# A nanobody against a TlpA family disulfide reductase

Let me begin with an arginine. It sat near the end of a helix in our target, a TlpA family protein disulfide reductase from Comamonadaceae, offering a binder a positive charge, hydrogen-bonding groups and a long flank to lean on.

The target sequence: MEQVELVNGQPVDLNQYAGKPLVIYFGADWCAPCVANGRPAVIDAFNKYQARGLQVLFVDLDDPFKFRGKKINESRELGLPIAMRAAPAAGREKMRQFDFGTFGRIQVVPTAIVLNREGKVVAKIEQGTRLRDELDGAVAPLMR

The starting nanobody: EVQLVESGGGLVQAGGSLRLSCVASGITVSKYALAWYRQPPGNERDWVATINPKYINYADSVKGRFTVSRDNAKNTLYLQMNSLEPEDTATYYCWDYFNKIWGQGTLVTVSS

The two are predicted to dock like this:
Amino acid sequence: MEQVELVNGQPVDLNQYAGKPLVIYFGADWCAPCVANGRPAVIDAFNKYQARGLQVLFVDLDDPFKFRGKKINESRELGLPIAMRAAPAAGREKMRQFDFGTFGRIQVVPTAIVLNREGKVVAKIEQGTRLRDELDGAVAPLMR
Amino acid sequence: EVQLVESGGGLVQAGGSLRLSCVASGITVSKYALAWYRQPPGNERDWVATINPKYINYADSVKGRFTVSRDNAKNTLYLQMNSLEPEDTATYYCWDYFNKIWGQGTLVTVSS
Repeated sequence: MEQVELVNGQPVDLNQYAGKPLVIYFGADWCAPCVANGRPAVIDAFNKYQARGLQVLFVDLDDPFKFRGKKINESRELGLPIAMRAAPAAGREKMRQFDFGTFGRIQVVPTAIVLNREGKVVAKIEQGTRLRDELDGAVAPLMR
Repeated sequence: EVQLVESGGGLVQAGGSLRLSCVASGITVSKYALAWYRQPPGNERDWVATINPKYINYADSVKGRFTVSRDNAKNTLYLQMNSLEPEDTATYYCWDYFNKIWGQGTLVTVSS
């Protein structure tokens, strides 16, 4: 089970999202489809739905020893929480399969997990080419 | 230590205008994503607007009437509120997303 922490130094606490729809997005800068498609799609969904309560958490799989500073700047500027692995095993910065406990096994990036207001997973969206349309399709019904 | 201090609230006639200020310390307003929220009496806090280095986004209910801006020299975030309606009555807060810090709020009352 991979441990993650927010780049601002706070723990990841999913209870703070209780009662709100949540997108958890897994990606990395070494992942070309993440940069080209996945991350922009999630940012666009947040901008479209934040007024209706949508929350977003980015889980960034880049090497925290090299990239935490960059991700702090990105989180600060975007106003969106970014988590990184707390202690990745050496040589694992490009792993495509991760076990993140309550999120189940992440087999590919980009991956977006959509949770409803009760904290139930209602979609798991893999691969960048379908992510934008599938994300909107999964999030829109949650926006009452 | 990060602090956000709102001011400029008061009583205003419907159709009128008011400008709120949020003075920041411990952060640089030009480099941080900040937001305005409001809490109507007896209700939960509602998102009003977000500004970050790349864009500004508004709630549908205030779009076209409210404008967010920054004064970097004063390290201050502004909310210009025009065409005010009684439904805009609320305590207005600024919010620092990264540090998760609220200001103390400033009350706006719009009379009919």

Numbering runs sequentially along each chain, without an antibody scheme. Every structure here was computed, and each substitution's effect was inferred from how a model rated the interface, so nothing was measured.

That arginine was the target's R76. In the starting model, the nanobody's CDR1 lay against it, CDR2 reached the target's N47 and E77, and CDR3 touched N8, Q16, G79 and the R76 helix. The framework's W47 rested on the target's Q50 and A51. Each mutant was built from the best design so far, which I'll call the incumbent.

## The aromatics around R76

We started in CDR3, with F to S at position 98 and K to L at position 100. Relative to the incumbent, these made the predicted interaction much weaker. The binder's F98 had nestled among the target's N8, I72, S75 and R76, with a backbone hydrogen bond to N8, while K100 bonded to Q16. Serine could hardly fill that space and leucine had no polar tip, so either might have been responsible. The mutant could not be placed reliably.

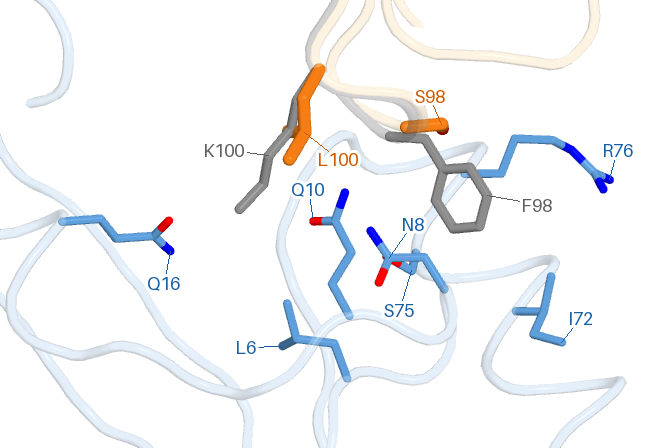
F to S at 98 and K to L at 100, overlaid on the incumbent's pose near N8, Q16, I72 and R76, with old side chains gray, new ones orange and target residues blue. Here and below, any dashes link polar atoms that lie close in one sampled model; the text follows the consensus of the predictions, so the two can differ.

Y to I at position 32, in CDR1, together with F to I at position 98, produced far looser predicted binding. Both rings had leaned on the target's R76, and no dependable pose remained without them. Isoleucine kept things hydrophobic, so I suspect that a flat aromatic face mattered at one position or both.

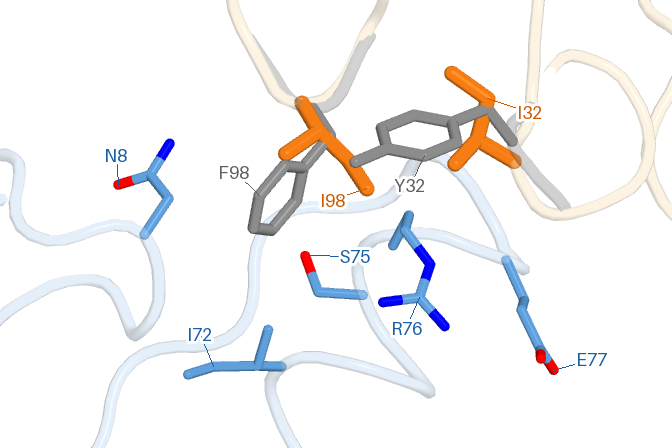
Y to I at 32 and F to I at 98, overlaid on the incumbent's pose near the target's I72, R76 and E77.

## CDR2 and the CDR3 loop

The mutant with Y to A at position 55 and N to F at position 57 was dropped, being predicted to bind far worse. In CDR2, Y55 had packed against the target's N47 and hydrogen-bonded to it, while N57 bonded to its backbone. Neither new side chain could make such bonds, a plausible reason why the model found no convincing arrangement.

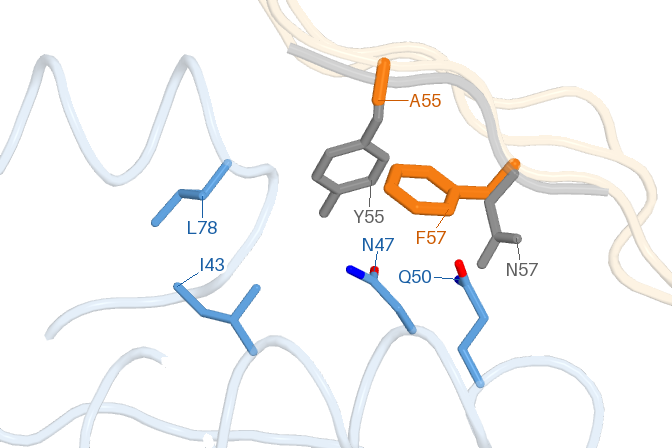
Y to A at 55 and N to F at 57, overlaid on the incumbent's pose near the target's N47 and Q50.

For Y to R at position 55 with K to R at position 100, the prediction was a loss of affinity. The old side chains had bonded to the target's N47 and Q16, respectively. Arginine can donate hydrogen bonds too, but the pose became uncertain, and I can't tell you which substitution did the harm.

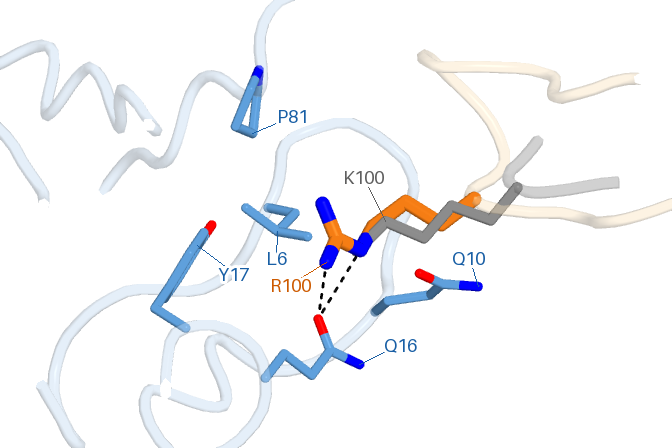
K to R at 100, near the target's L6, Q10 and Q16.

N to D at position 99, in CDR3, made the modelled interaction stronger, and this mutant became the incumbent. Neither side chain held a steady contact with the target, and the binder's K31 lost a backbone hydrogen bond to R76, so the contacts did not explain the gain. A longer-range attraction to that arginine was one possibility.

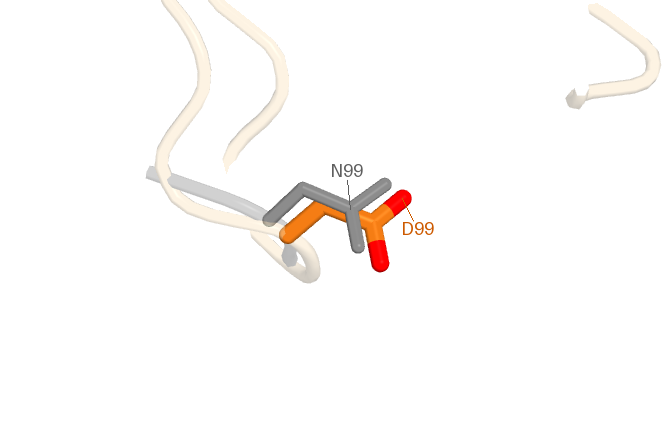
N to D at 99, with no target residue close enough to be drawn.

Y to N at position 55 plus Y to K at position 58 produced tighter predicted binding, and both were carried forward alongside D99. By then Y55 only grazed the target's I43 and N47. The new asparagine just brushed N47, and position 58 made no lasting contact before or after. Elsewhere, the binder's N57 shifted its hydrogen bond to the backbone of N47, and Y97 gained one to the target's Q50. The benefit may have been indirect, and neither substitution could claim it alone.

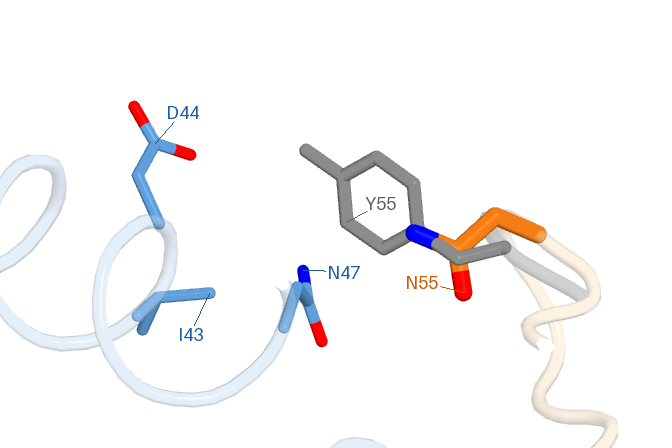
Y to N at 55, near the target's I43, D44 and N47.

## CDR1 and the helix end

The mutant with Y to D at position 32 was set aside, with a much worse binding prediction. In this incumbent, Y32 both packed against the target's R76 and hydrogen-bonded to it. You might expect aspartate to suit an arginine, yet no reliable pose emerged. Apparently a negative charge could not replace the ring's reach and surface.

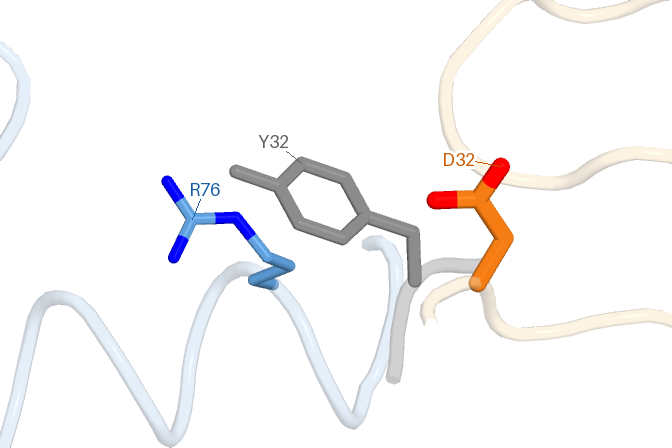
Y to D at 32, beside the target's R76.

For Y to G at position 32 with K to R at position 100, the computed outcome was a large loss of affinity. Glycine left no side chain to meet the target's R76, and arginine replaced a lysine that now bonded to the target's Q10. The model could not settle on a complex. Losing the ring might have sufficed, though this pair could not show that.

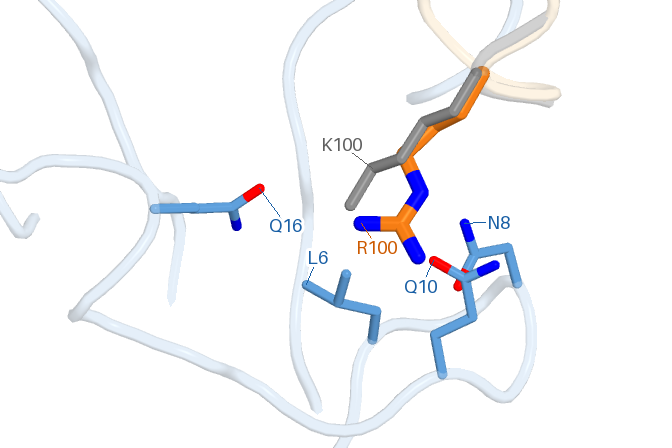
K to R at 100, overlaid on the incumbent's pose near the target's N8, Q10 and Q16.

## Around Q50 and E77

Relative to the incumbent, N to P at position 57 and Y to F at position 97 weakened the predicted interaction greatly. Proline gave up the hydrogen bond to the backbone of the target's N47. Phenylalanine still lay on G79 but lacked the hydroxyl that had bonded to Q50, and the binder's K100 also let go of Q10. Those polar losses probably contributed, although proline could also have strained CDR2.

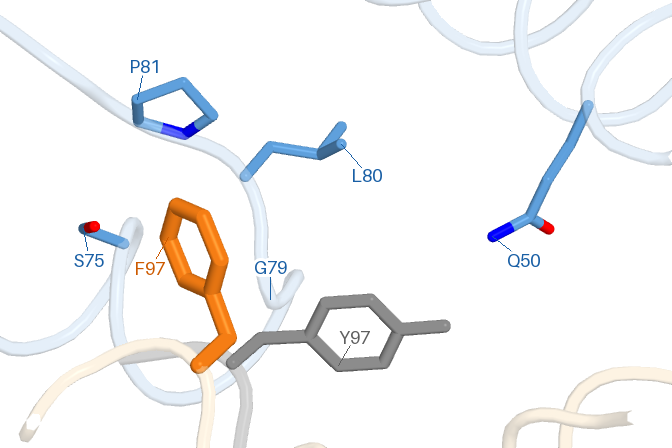
Y to F at 97, near the target's Q50, G79, L80 and P81.

K to R at position 31 and P to Y at position 53 produced looser binding in the model. At 31, either side chain merely skimmed the target's R76 and E77. The new tyrosine extended proline's packing on E77 to L78, which the binder's N52 now touched as well, while N57 lost its bond to the N47 backbone. Extra packing did not guarantee a better prediction.

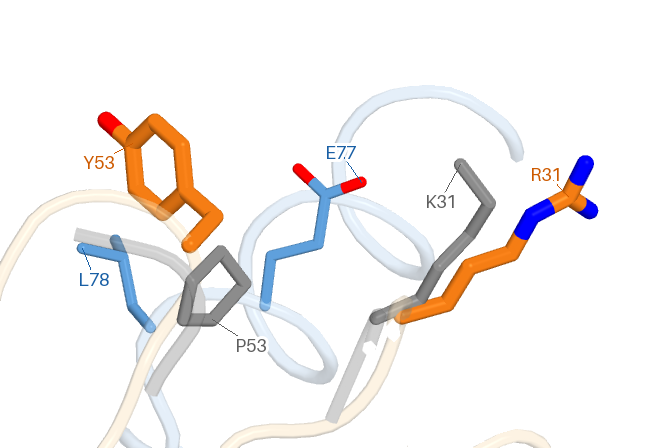
K to R at 31 and P to Y at 53, near the target's E77 and L78.

## The R76 backbone and N47

The mutant with A to F at position 33 was discarded, as it was expected to bind much worse. The binder's A33 had made a backbone-to-backbone hydrogen bond with the target's R76, which required the chains to approach closely. A ring presumably would not fit, and the pose became unreliable.

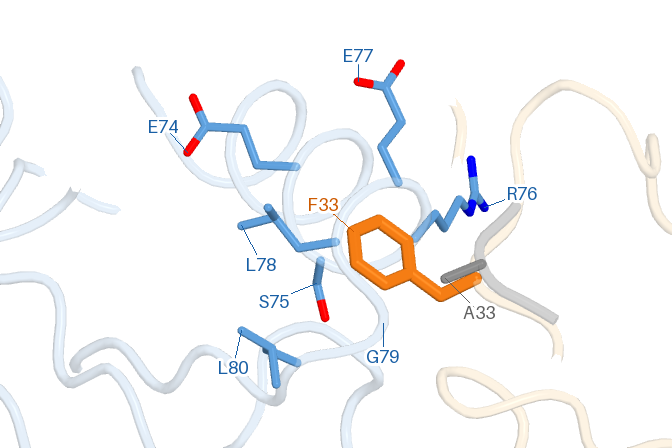
A to F at 33, overlaid on the incumbent's pose near the target's R76, E77, L78 and G79.

For N to D at position 55, the prediction was a steep loss of affinity, with no trustworthy pose. N55 had only lightly touched the target's N47, so the contacts explained little. Aspartate is about the same size, which suggested that the trouble lay in its negative charge or its inability to donate a hydrogen bond.

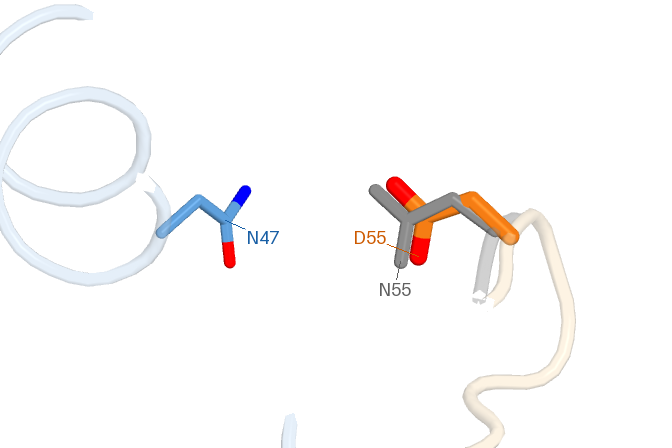
N to D at 55, overlaid on the incumbent's pose beside the target's N47.

N to Q at position 57 and F to L at position 98 made the computed interaction far weaker. Both were conservative, yet the mutant had no clear placement. Glutamine may have been too long to keep the bond to the target's N47 backbone, or leucine may have fitted poorly among N8, I72, S75 and R76.

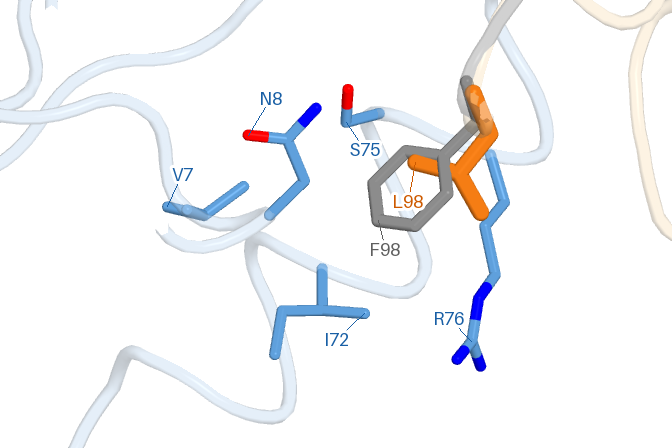
F to L at 98, overlaid on the incumbent's pose near the target's V7, N8, I72, S75 and R76.

## Along R76 and E77

Y to H at position 32 produced much looser predicted binding. Histidine offered a ring and hydrogen-bonding atoms, but no secure pose reproduced tyrosine's packing and bond with the target's R76. As with aspartate, I infer that the replacement was too small to do the same job.

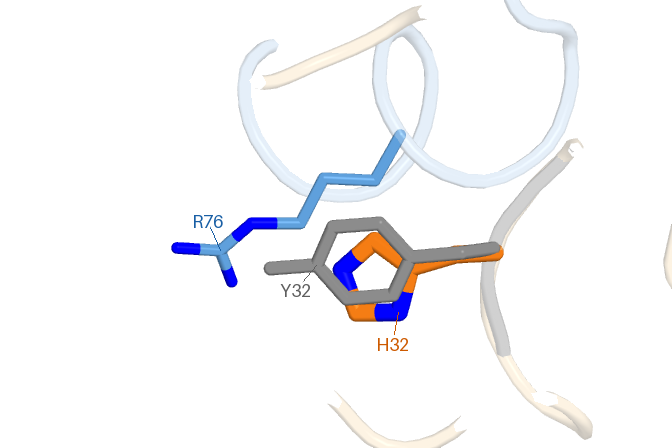
Y to H at 32, overlaid on the incumbent's pose beside the target's R76.

The mutant with A to H at position 33 was not kept, being modelled to bind far worse. Alanine's backbone bond to the target's R76 gave way to an uncertain pose. This polar ring failed as phenylalanine had, pointing to bulk as the likely problem.

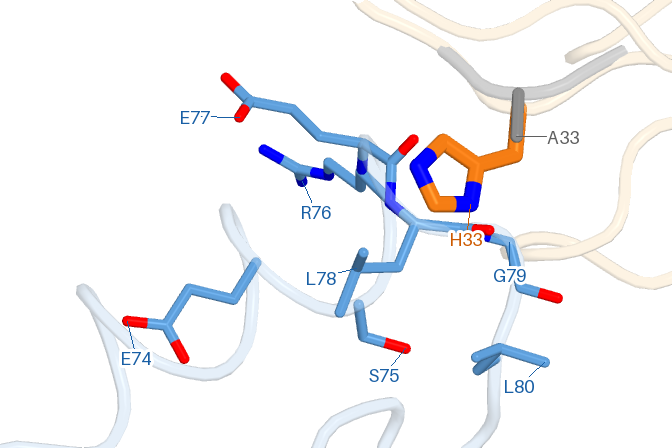
A to H at 33, overlaid on the incumbent's pose near the target's S75, R76, E77 and L78.

For P to K at position 53 with K to N at position 100, the prediction was a gain of affinity, and this became the incumbent. K53 kept the packing on the target's E77 and added a salt bridge, while N100 gave up the bond to Q10. The binder's Y32 moved its hydrogen bond from R76 to N73 and now packed on E77 too, and N52 bonded to the L78 backbone. Meanwhile, N57 lost its bond to the N47 backbone, and Y97 its bond to Q50. The salt bridge was a tempting explanation, but neither substitution was tested alone.

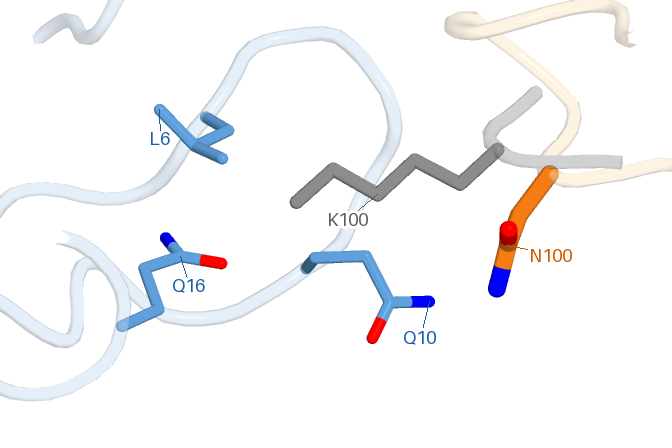
K to N at 100, near the target's L6, Q10 and Q16.

Relative to that incumbent, A to Q at position 33 made the predicted interaction much weaker, leaving no credible pose. Even a flexible side chain seemed too large where alanine's backbone had met that of the target's R76.

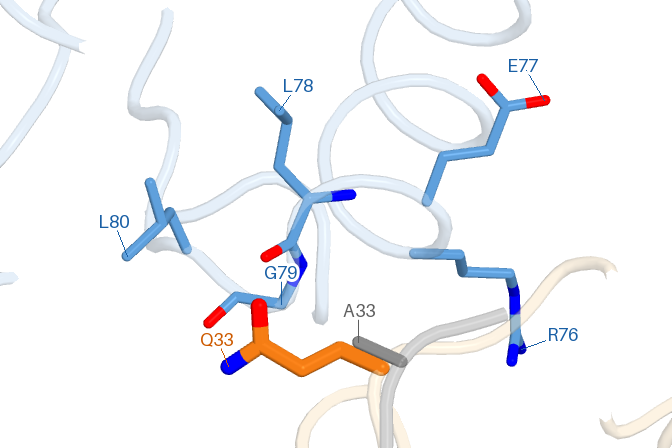
A to Q at 33, overlaid on the incumbent's pose near the target's R76, E77, L78 and G79.

## The interface as a whole

The best design carried K53, N55, K58, D99 and N100. It was predicted to bind far better than the start, although the model was only moderately confident of its interface. Here D99 did form a salt bridge with the target's R76.

Its sequence: EVQLVESGGGLVQAGGSLRLSCVASGITVSKYALAWYRQPPGNERDWVATINKKNINKADSVKGRFTVSRDNAKNTLYLQMNSLEPEDTATYYCWDYFDNIWGQGTLVTVSS

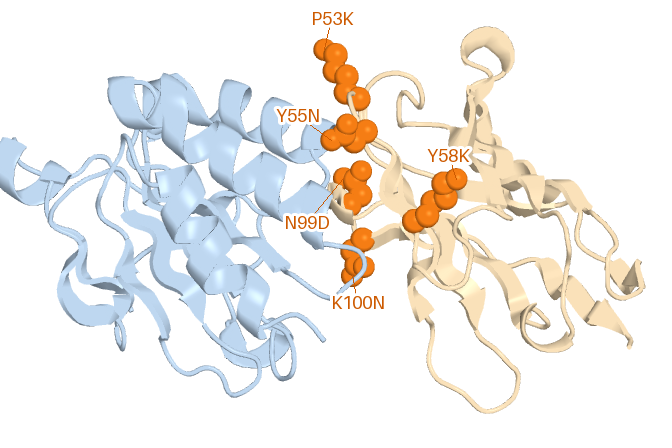
The whole final complex, with the target pale blue, the binder pale orange and side chains that differ from the start as orange spheres.

So what did this target want? The predictions favored a binder built around the target's R76, with tyrosine at 32 against its flank, a small alanine at 33 by its backbone and aspartate at 99 near its charge. They also favored phenylalanine at 98 and lysine at 53 facing the target's E77, though both were only tested alongside other substitutions.

With the same caveat, they favored neutral, polar asparagines at 55 and 57 toward the target's N47 and Q50, and tyrosine at 97 over G79, L80 and P81. The hydrogen bond from position 100 appeared dispensable. What they clearly disfavored was bulk at 33, a smaller side chain at 32 and aspartate at 55.